Designing a nanobody against a Burkholderia DjlA domain protein

The target is a co-chaperone DjlA N-terminal domain-containing protein from Burkholderia, and the sequence used may be one domain of it. The site is a largely hydrophobic surface formed by helices and neighbouring loops. The structures and binding effects described here are all computed predictions, not measurements.

Target sequence: MRSYPQNSPQAAARIVALMLVADGHVDRREEQVIEALDVYGQLGLDAAQFARIMKDLHEDRQTSHFHATSHLGATTVNMLTHEIDAPILRRKVLQLCFAVIAADGFLADGEIETIRLILNAWAPSST

Starting nanobody: QVQLQESGGGLVQPGGSLRLSCAASGTVSDYTLMGWYRQAPGKERELVASILSDFGTNYAESVEGRFTISRDNVKNTLYLQMNSLKPEDTAMYYCRDFVSDSWGQGTQVTVSS

Co-folded model of the target and the binder:
């Protein structure tokens, strides 16, 4: 996985993009929701920059030890979520992730697992 | 772990209303992803509504505009306000905390004349 600057638009957008590939399927409705919600504009990016982040994420998952959808573990989530520590940005990312996965009115198991890992990475420890 | 307790189910006439509650206890995170499921006899359990903290809600198409999910952070209680109830809403209703992957035991809702 390549590194992005701490709390950068690219780091935030990559986490949202991860939700799009979490269940192994990206459908046209999810793409339409991204445009309708202005996901990339809310993160300070344009459509071309977001498309580059999607492409780079896809390439990084194919060329690393980290497997894509079938073995996406806490290590991968921890790497990506460590780039975001600003509370306001974390809330924005979570809001966008939820909007994207809710687009078809159905929460797939892969999407649920990925958002659970993100929430656990950003939750205060209770132990 | 989170412990979940549903209540508020019952028998109601078509067109009526019910408010389900799900009290959460135990270790609760600052971020909440919770939902209501239902299971009618002989059918698969289905997601009815979900909520991510104060960021968003989502509803099954069959209940959109009739049901409202909400949470009281002070009481650590998840609610499902069910209006304009129909016989097809008859089911056992469960709450789920996605973060801990915890389920309640369910509360029965029966809609009949």
């Amino acid at each position: 996985m390549r590194s992005y600057p701490q709390n950068s638009p690219q780091a935030a957008a990559r986490i949202v993009a991860l939700m799009l590939v979490a269940d192994g399927h990206v459908d046209r409705r999810e793409e339409q929701v991204i445009e309708a919600l202005d996901v990339y504009g809310q993160l300070g990016l344009d459509a071309a920059q977001f498309a580059r982040i999607m492409k780079d994420l896809h390439e990084d998952r194919q060329t690393s030890h980290f497997h894509a959808t079938s073995h996406l573990g806490a290590t991968t989530v921890n790497m990506l979520t460590h780039e975001i520590d600003a509370p306001i940005l974390r809330r924005k990312v979570l809001q966008l992730c939820f909007a994207v996965i809710a687009a078809d009115g159905f929460l797939a198991d892969g999407e649920i697992e990925t958002i659970r890992l993100i929430l656990n990475a950003w939750a205060p420890s209770s132990t | 772990q989170v412990q979940l307790q549903e209540s508020g189910g019952g028998l109601v006439q078509p067109g009526g209303s019910l408010r389900l509650s799900c009290a959460a206890s135990g270790t609760v995170s600052d971020y909440t992803l919770m939902g209501w499921y239902r299971q009618a006899p002989g059918k698969e359990r289905e997601l009815v509504a979900s909520i991510l903290s104060d960021f968003g809600t989502n509803y099954a198409e069959s209940v959109e505009g009739r049901f409202t999910i909400s949470r009281d952070n002070v009481k650590n209680t998840l609610y499902l306000q069910m209006n304009s109830l129909k016989p097809e809403d008859t089911a056992m209703y469960y709450c789920r905390d996605f973060v801990s992957d915890s389920w309640g035991q369910g509360t029965q809702v029966t809609v009949s004349s």

In the starting design, the binder's Tyr31, Leu33, Leu52 and Val99 together cover the target's Leu94, Phe98 and Leu119. Binder Asp54 forms a salt bridge with target Arg91, with binder Phe55 packed alongside. The binder has its own Phe98, in CDR3, which rests on target Ile112.

1. What does Thr27Ile + Asn58Ser do to the starting design? The modelled interaction gets stronger. Binder position 27, in CDR1, has no stable contact with the target before or after. In CDR2, Ser58 lies against target Ala102 as the asparagine does, and adds a hydrogen bond to its backbone. That bond is a plausible source of the gain, though this variant cannot separate the two mutations. Both are carried forward.

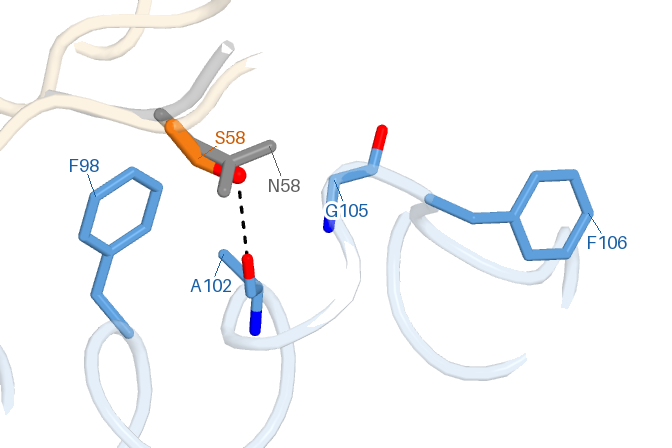
Asn58Ser is shown near target Phe98, Ala102, Gly105 and Phe106, with the old side chain gray, the new one orange and target residues blue. Only one of the repeated predictions is pictured each time, with dashes for its possible hydrogen bonds; the discussion ignores those that don't recur across predictions.

2. What happens when Asp30Arg reverses a charge in CDR1? By the model, this variant is more likely to bind than the best design so far. Both side chains rest on target Pro124, and no new salt bridge appears. Elsewhere, the binder's framework residue Leu47 gains contact with target Phe106, but the local contacts do not explain the improvement. Arg30 is kept.

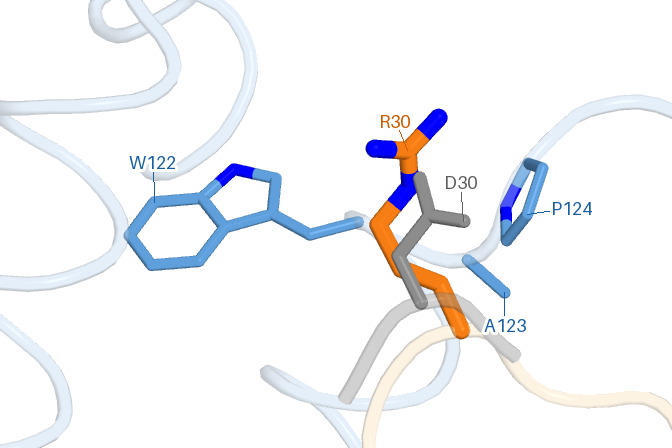
Asp30Arg is shown beside target Trp122, Ala123 and Pro124.

3. How does the design respond to Ser58Asn, which restores the original residue? The modelled interaction gets weaker. Asparagine still touches target Ala102, but the backbone hydrogen bond and a contact with target Phe98 are gone. This isolates position 58, and suggests that serine's short side chain places its hydroxyl where the longer amide cannot bond. Ser58 stays.

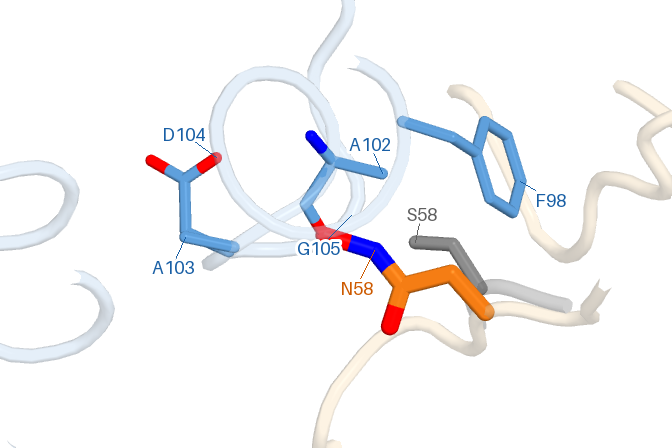
Ser58Asn appears with target Phe98 and the stretch from Ala102 to Gly105.

4. What comes of Phe55Leu in CDR2? The model makes this variant more likely to bind. Leucine meets the same target residues as phenylalanine: Arg91, Leu94 and Gln95. With the partners unchanged, the reason is uncertain, but a smaller hydrophobic side chain may fit this helix surface more comfortably than a rigid ring. Leu55 joins the best design so far.

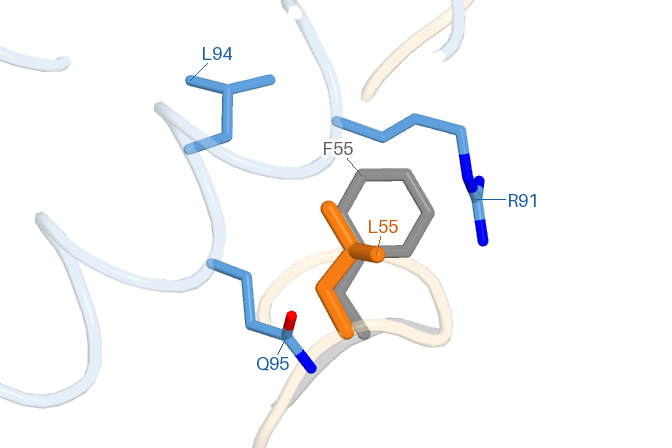
Phe55Leu is drawn against target Arg91, Leu94 and Gln95.

5. What is the effect of removing a CDR2 hydroxyl with Tyr59Phe? The modelled interaction stays about the same. Tyrosine only grazes target Gly105, and phenylalanine only grazes target Asp104 and Gly105. The hydroxyl seems to contribute little at this edge of the interface, and the mutation is not kept.

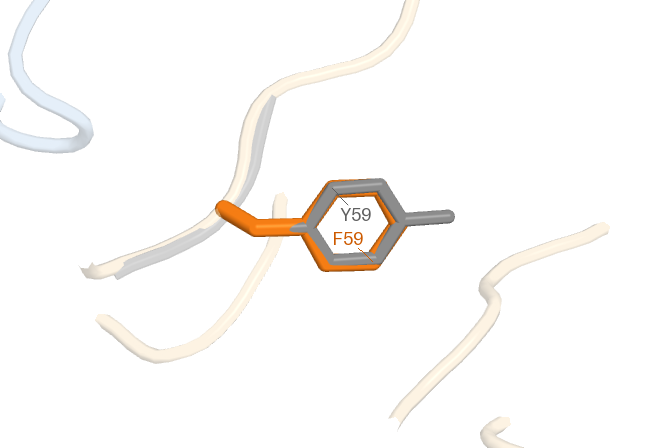
Tyr59Phe is shown with no target residue close enough to draw.

6. How does Leu52Ile, also in CDR2, fare? It is about as likely to bind as the best design so far, by the model. Isoleucine keeps leucine's contacts with target Leu94 and Phe98 but no longer reaches Leu119. Other binder residues also cover that target leucine, which may make the loss tolerable. The binder retains Leu52.

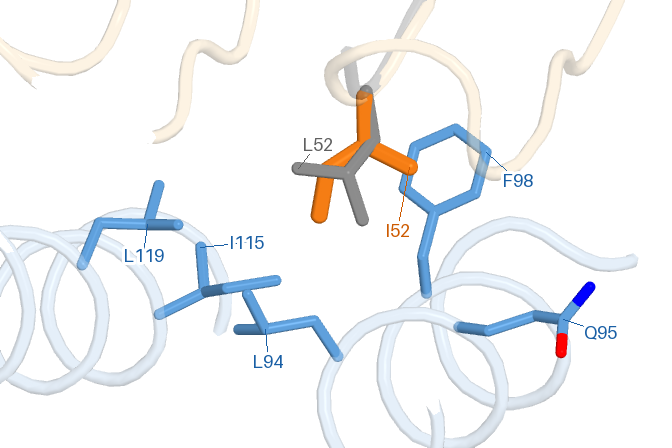
Leu52Ile sits among target Leu94, Gln95, Phe98, Ile115 and Leu119.

7. What follows from enlarging two side chains with Leu33Tyr + Ser58Leu? The modelled interaction gets much weaker. In CDR1, Tyr33 adds target Leu119 to its contacts with Phe98 and Ile115. Binder Leu58 adds target Ile101 but cannot hydrogen bond to Ala102 through its side chain. Binder Tyr31, Leu52 and Leu55 also lose target Trp122, Leu94 and Arg91, respectively. The added bulk probably disturbs the wider fit, and neither mutation is kept.

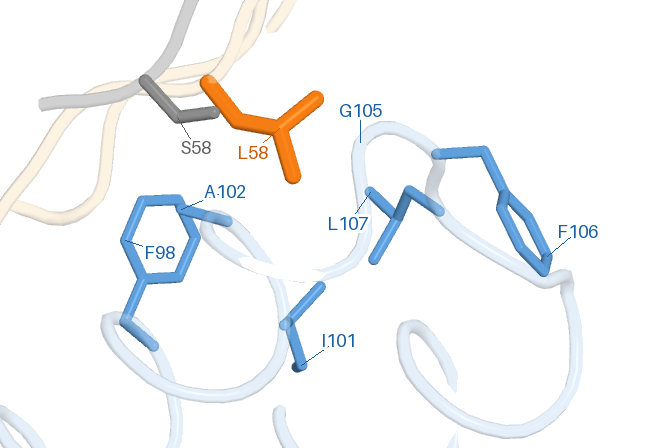
Ser58Leu is shown with target Phe98, Ile101, Ala102 and the loop from Gly105 to Leu107.

8. What does Phe98Pro do in the binder's CDR3? It leaves the design far less likely to bind, by the model. The phenylalanine ring lies against target Leu107 and Ile112, whereas proline only brushes Ile112. Binder Tyr31 loses target Trp122, binder Leu47 loses target Leu107, and the Ser58 hydrogen bond disappears. Removing the ring and constraining the backbone may both contribute, and the phenylalanine stays.

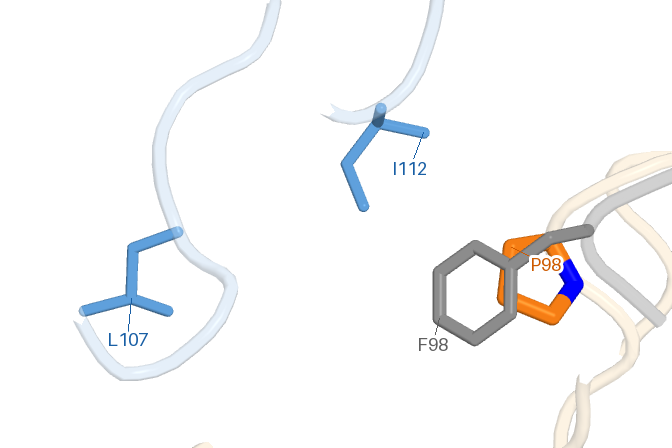
The binder's Phe98Pro is drawn beside target Leu107 and Ile112.

9. What if Leu55Ser puts a small polar residue in CDR2? Binding becomes far less likely in the model. Leucine sits against target Arg91, Leu94 and Gln95, but the serine variant cannot be placed reliably on the target, so its contacts are unknown. Taken with the phenylalanine result, this suggests a need for a hydrophobic side chain of moderate size. Leu55 remains.

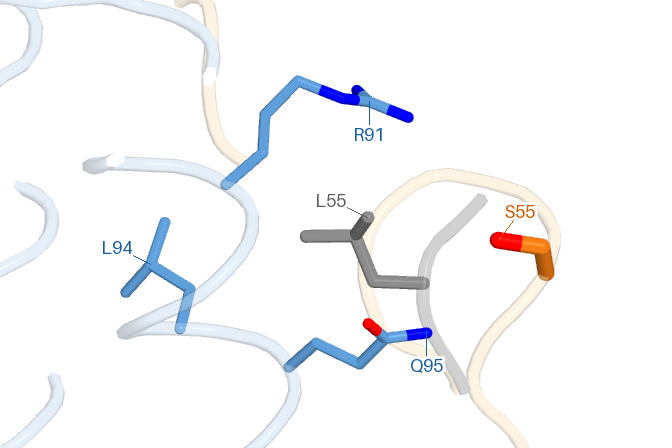
Leu55Ser is laid onto the earlier design's pose, beside target Arg91, Leu94 and Gln95.

10. How does Ser29Trp + Ser50Ala compare with the best design so far? Its modelled interaction is weaker. In CDR1, Trp29 turns a glancing contact with target Ala123 into real packing, while position 50 in CDR2 only skims target Phe98 and Leu107 either way. Binder Tyr31 loses target Trp122, and binder Phe98 loses target Leu107. These losses may outweigh the new contact, but neither mutation can be blamed alone. Both are dropped.

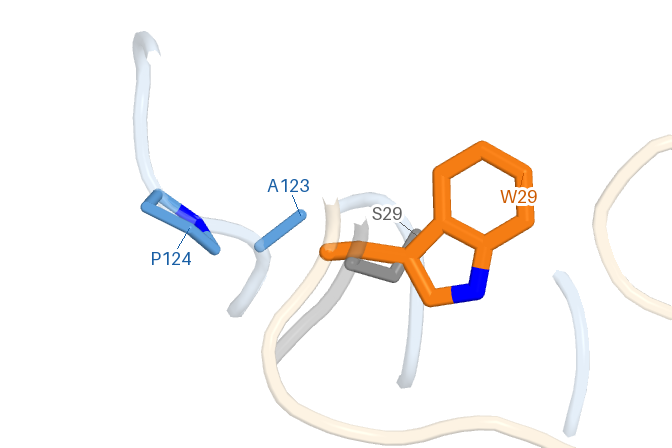
Ser29Trp appears next to target Ala123 and Pro124.

11. What happens when Tyr59Leu replaces a ring with a branched side chain? The modelled interaction is essentially unchanged. Leucine, like tyrosine, makes only faint contact with target Gly105. Binder Arg30 and Tyr31 both pick up target Ala123, without evident benefit. Position 59 again looks peripheral, and the tyrosine stays.

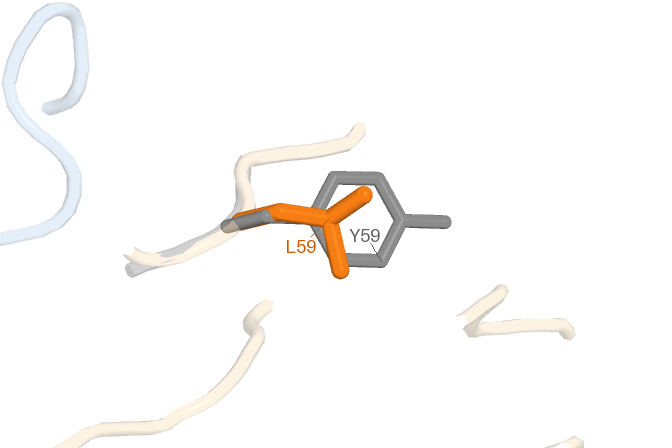
Tyr59Leu is drawn alone, since no target residue lies near enough.

12. What is the result of Ser58Val + Phe98Val? This variant is less likely to bind, by the model. Binder Val58 adds target Ile101 and Leu107 but gives up the hydrogen bond to Ala102. Binder Val98 keeps target Ile112 and trades Leu107 for Arg116. Binder Tyr31 and Val99 also lose target Trp122 and Leu119, respectively. The missing bond, the missing ring or both could be responsible, and the pair is set aside.

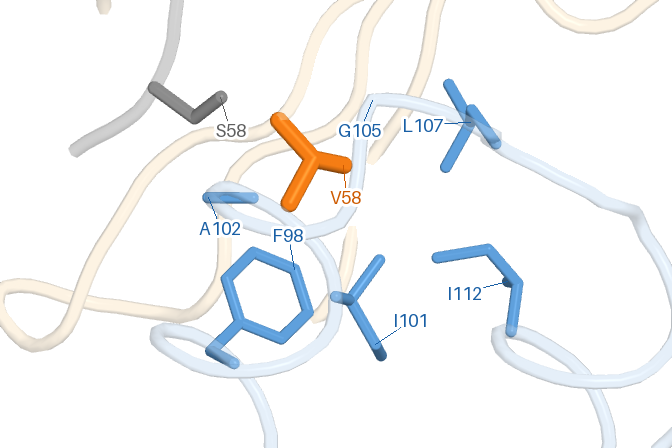
Ser58Val is shown among target Phe98, Ile101, Ala102, Gly105, Leu107 and Ile112.

13. What does Leu33Tyr do on its own? It weakens the modelled interaction. Tyrosine keeps target Phe98 and Ile115 and adds Leu119, yet binder Ser58 loses its hydrogen bond to target Ala102. The larger side chain may shift the binder enough to break it. The setback is smaller than with Leu33Tyr + Ser58Leu, which suggests that Ser58Leu adds a cost of its own there. Leu33 is retained.

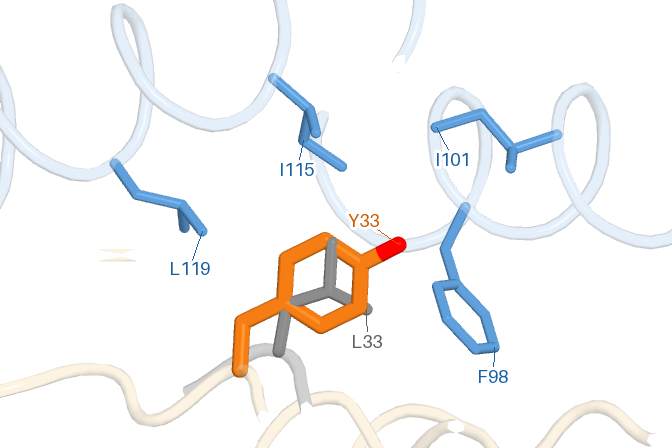
Leu33Tyr is drawn with target Phe98, Ile101, Ile115 and Leu119.

14. How does Arg96Pro, at the start of CDR3, affect the design? The model finds it far less likely to bind. Arginine has only marginal contact with target Ile112, and the proline variant has no reliable placement, so the contacts do not explain the drop. Proline restricts the backbone and lacks an amide hydrogen, so it may distort the base of the loop. Arg96 stays.

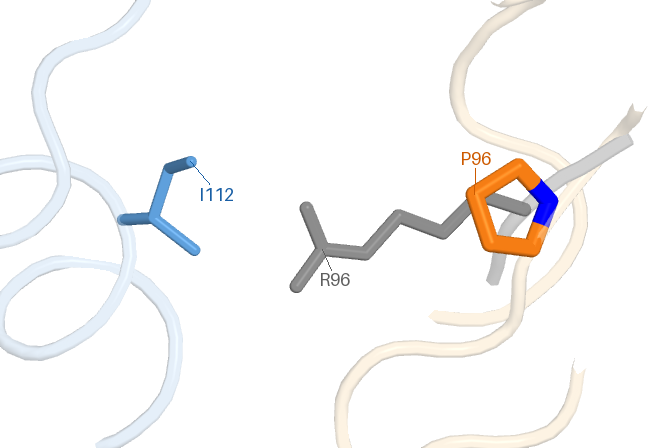
Arg96Pro is overlaid on the earlier design's pose, near target Ile112.

15. What comes of lengthening a CDR1 side chain with Val28Ile? The predicted likelihood of binding hardly moves. Valine rests on target Ser126, while isoleucine makes no lasting contact. That contact, near the end of the target chain, therefore seems to matter little. The mutation is not carried forward.

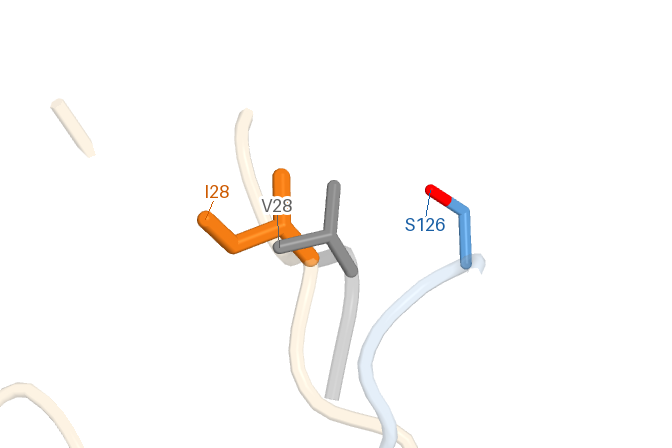
Val28Ile is shown with target Ser126.

16. How does Ser58Tyr + Asp101Gly turn out? The modelled interaction becomes much weaker. Binder Tyr58 keeps target Phe98 and Ala102 and reaches Phe106 and Leu107, but the backbone hydrogen bond is lost, and binder Phe98 loses target Leu107. In CDR3, Gly101 gives up the aspartate's slight contact with target Arg116. Crowding by tyrosine or a looser loop with glycine could each play a part. Neither is kept.

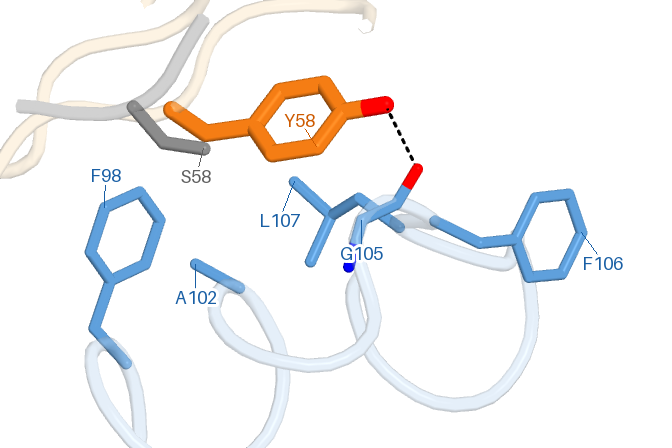
Ser58Tyr appears with target Phe98, Ala102, Gly105, Phe106 and Leu107.

17. What does Thr57Met do in CDR2? By the model, binding is about as likely as before. Threonine and methionine both just brush target Phe98, so the longer hydrophobic side chain apparently finds no additional surface to use. Thr57 remains.

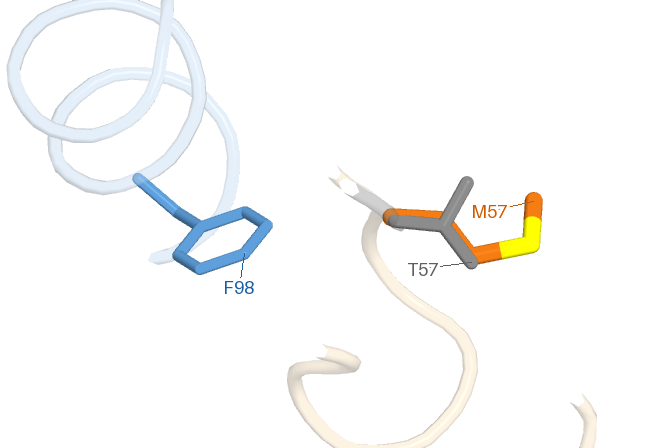
Thr57Met is drawn near target Phe98.

The best design overall is variant 4, which carries Thr27Ile + Asp30Arg + Phe55Leu + Asn58Ser. By the model, it is far more likely to bind than the starting nanobody, and its interface is predicted with confidence.

Final sequence: QVQLQESGGGLVQPGGSLRLSCAASGIVSRYTLMGWYRQAPGKERELVASILSDLGTSYAESVEGRFTISRDNVKNTLYLQMNSLKPEDTAMYYCRDFVSDSWGQGTQVTVSS

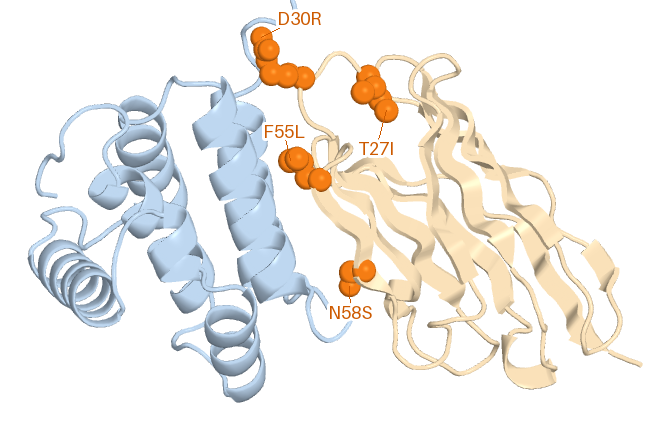
The whole final complex is shown with the target pale blue, the binder pale orange and the side chains that differ from the start as orange spheres.

What, then, does this target want from a binder? The predictions favor well-fitted hydrophobic side chains across its helices. Binder Leu33 and Leu52 share target Phe98, binder Tyr31 spans target Leu94, Leu119 and Trp122, and binder Val99 adds cover on Leu119. Binder Leu47 meets the target loop at Phe106 and Leu107, while the ring of binder Phe98 bridges target Leu107 and Ile112. At binder position 55, leucine is favored over phenylalanine and strongly over serine. At position 52, leucine and isoleucine serve about equally.

Two polar links accompany this packing: binder Asp54 pairs with target Arg91, and binder Ser58 bonds to the backbone of target Ala102. The salt bridge is not tested by mutation, but a direct comparison supports the small hydroxyl side chain at position 58. The predictions also prefer arginine to aspartate at binder position 30, for unclear reasons, while the separate effect of Ile27 is unknown. The substitutions tried at binder positions 28, 57 and 59 make little difference.

The predictions argue against tyrosine at binder position 33, serine at 55, and proline at 96 or 98. Every variant that replaces Ser58 with something larger also has a weaker modelled interaction, although most carry a second mutation. On this surface, the predictions favor preserving the existing packing and the backbone hydrogen bond over adding bulk to reach more target residues.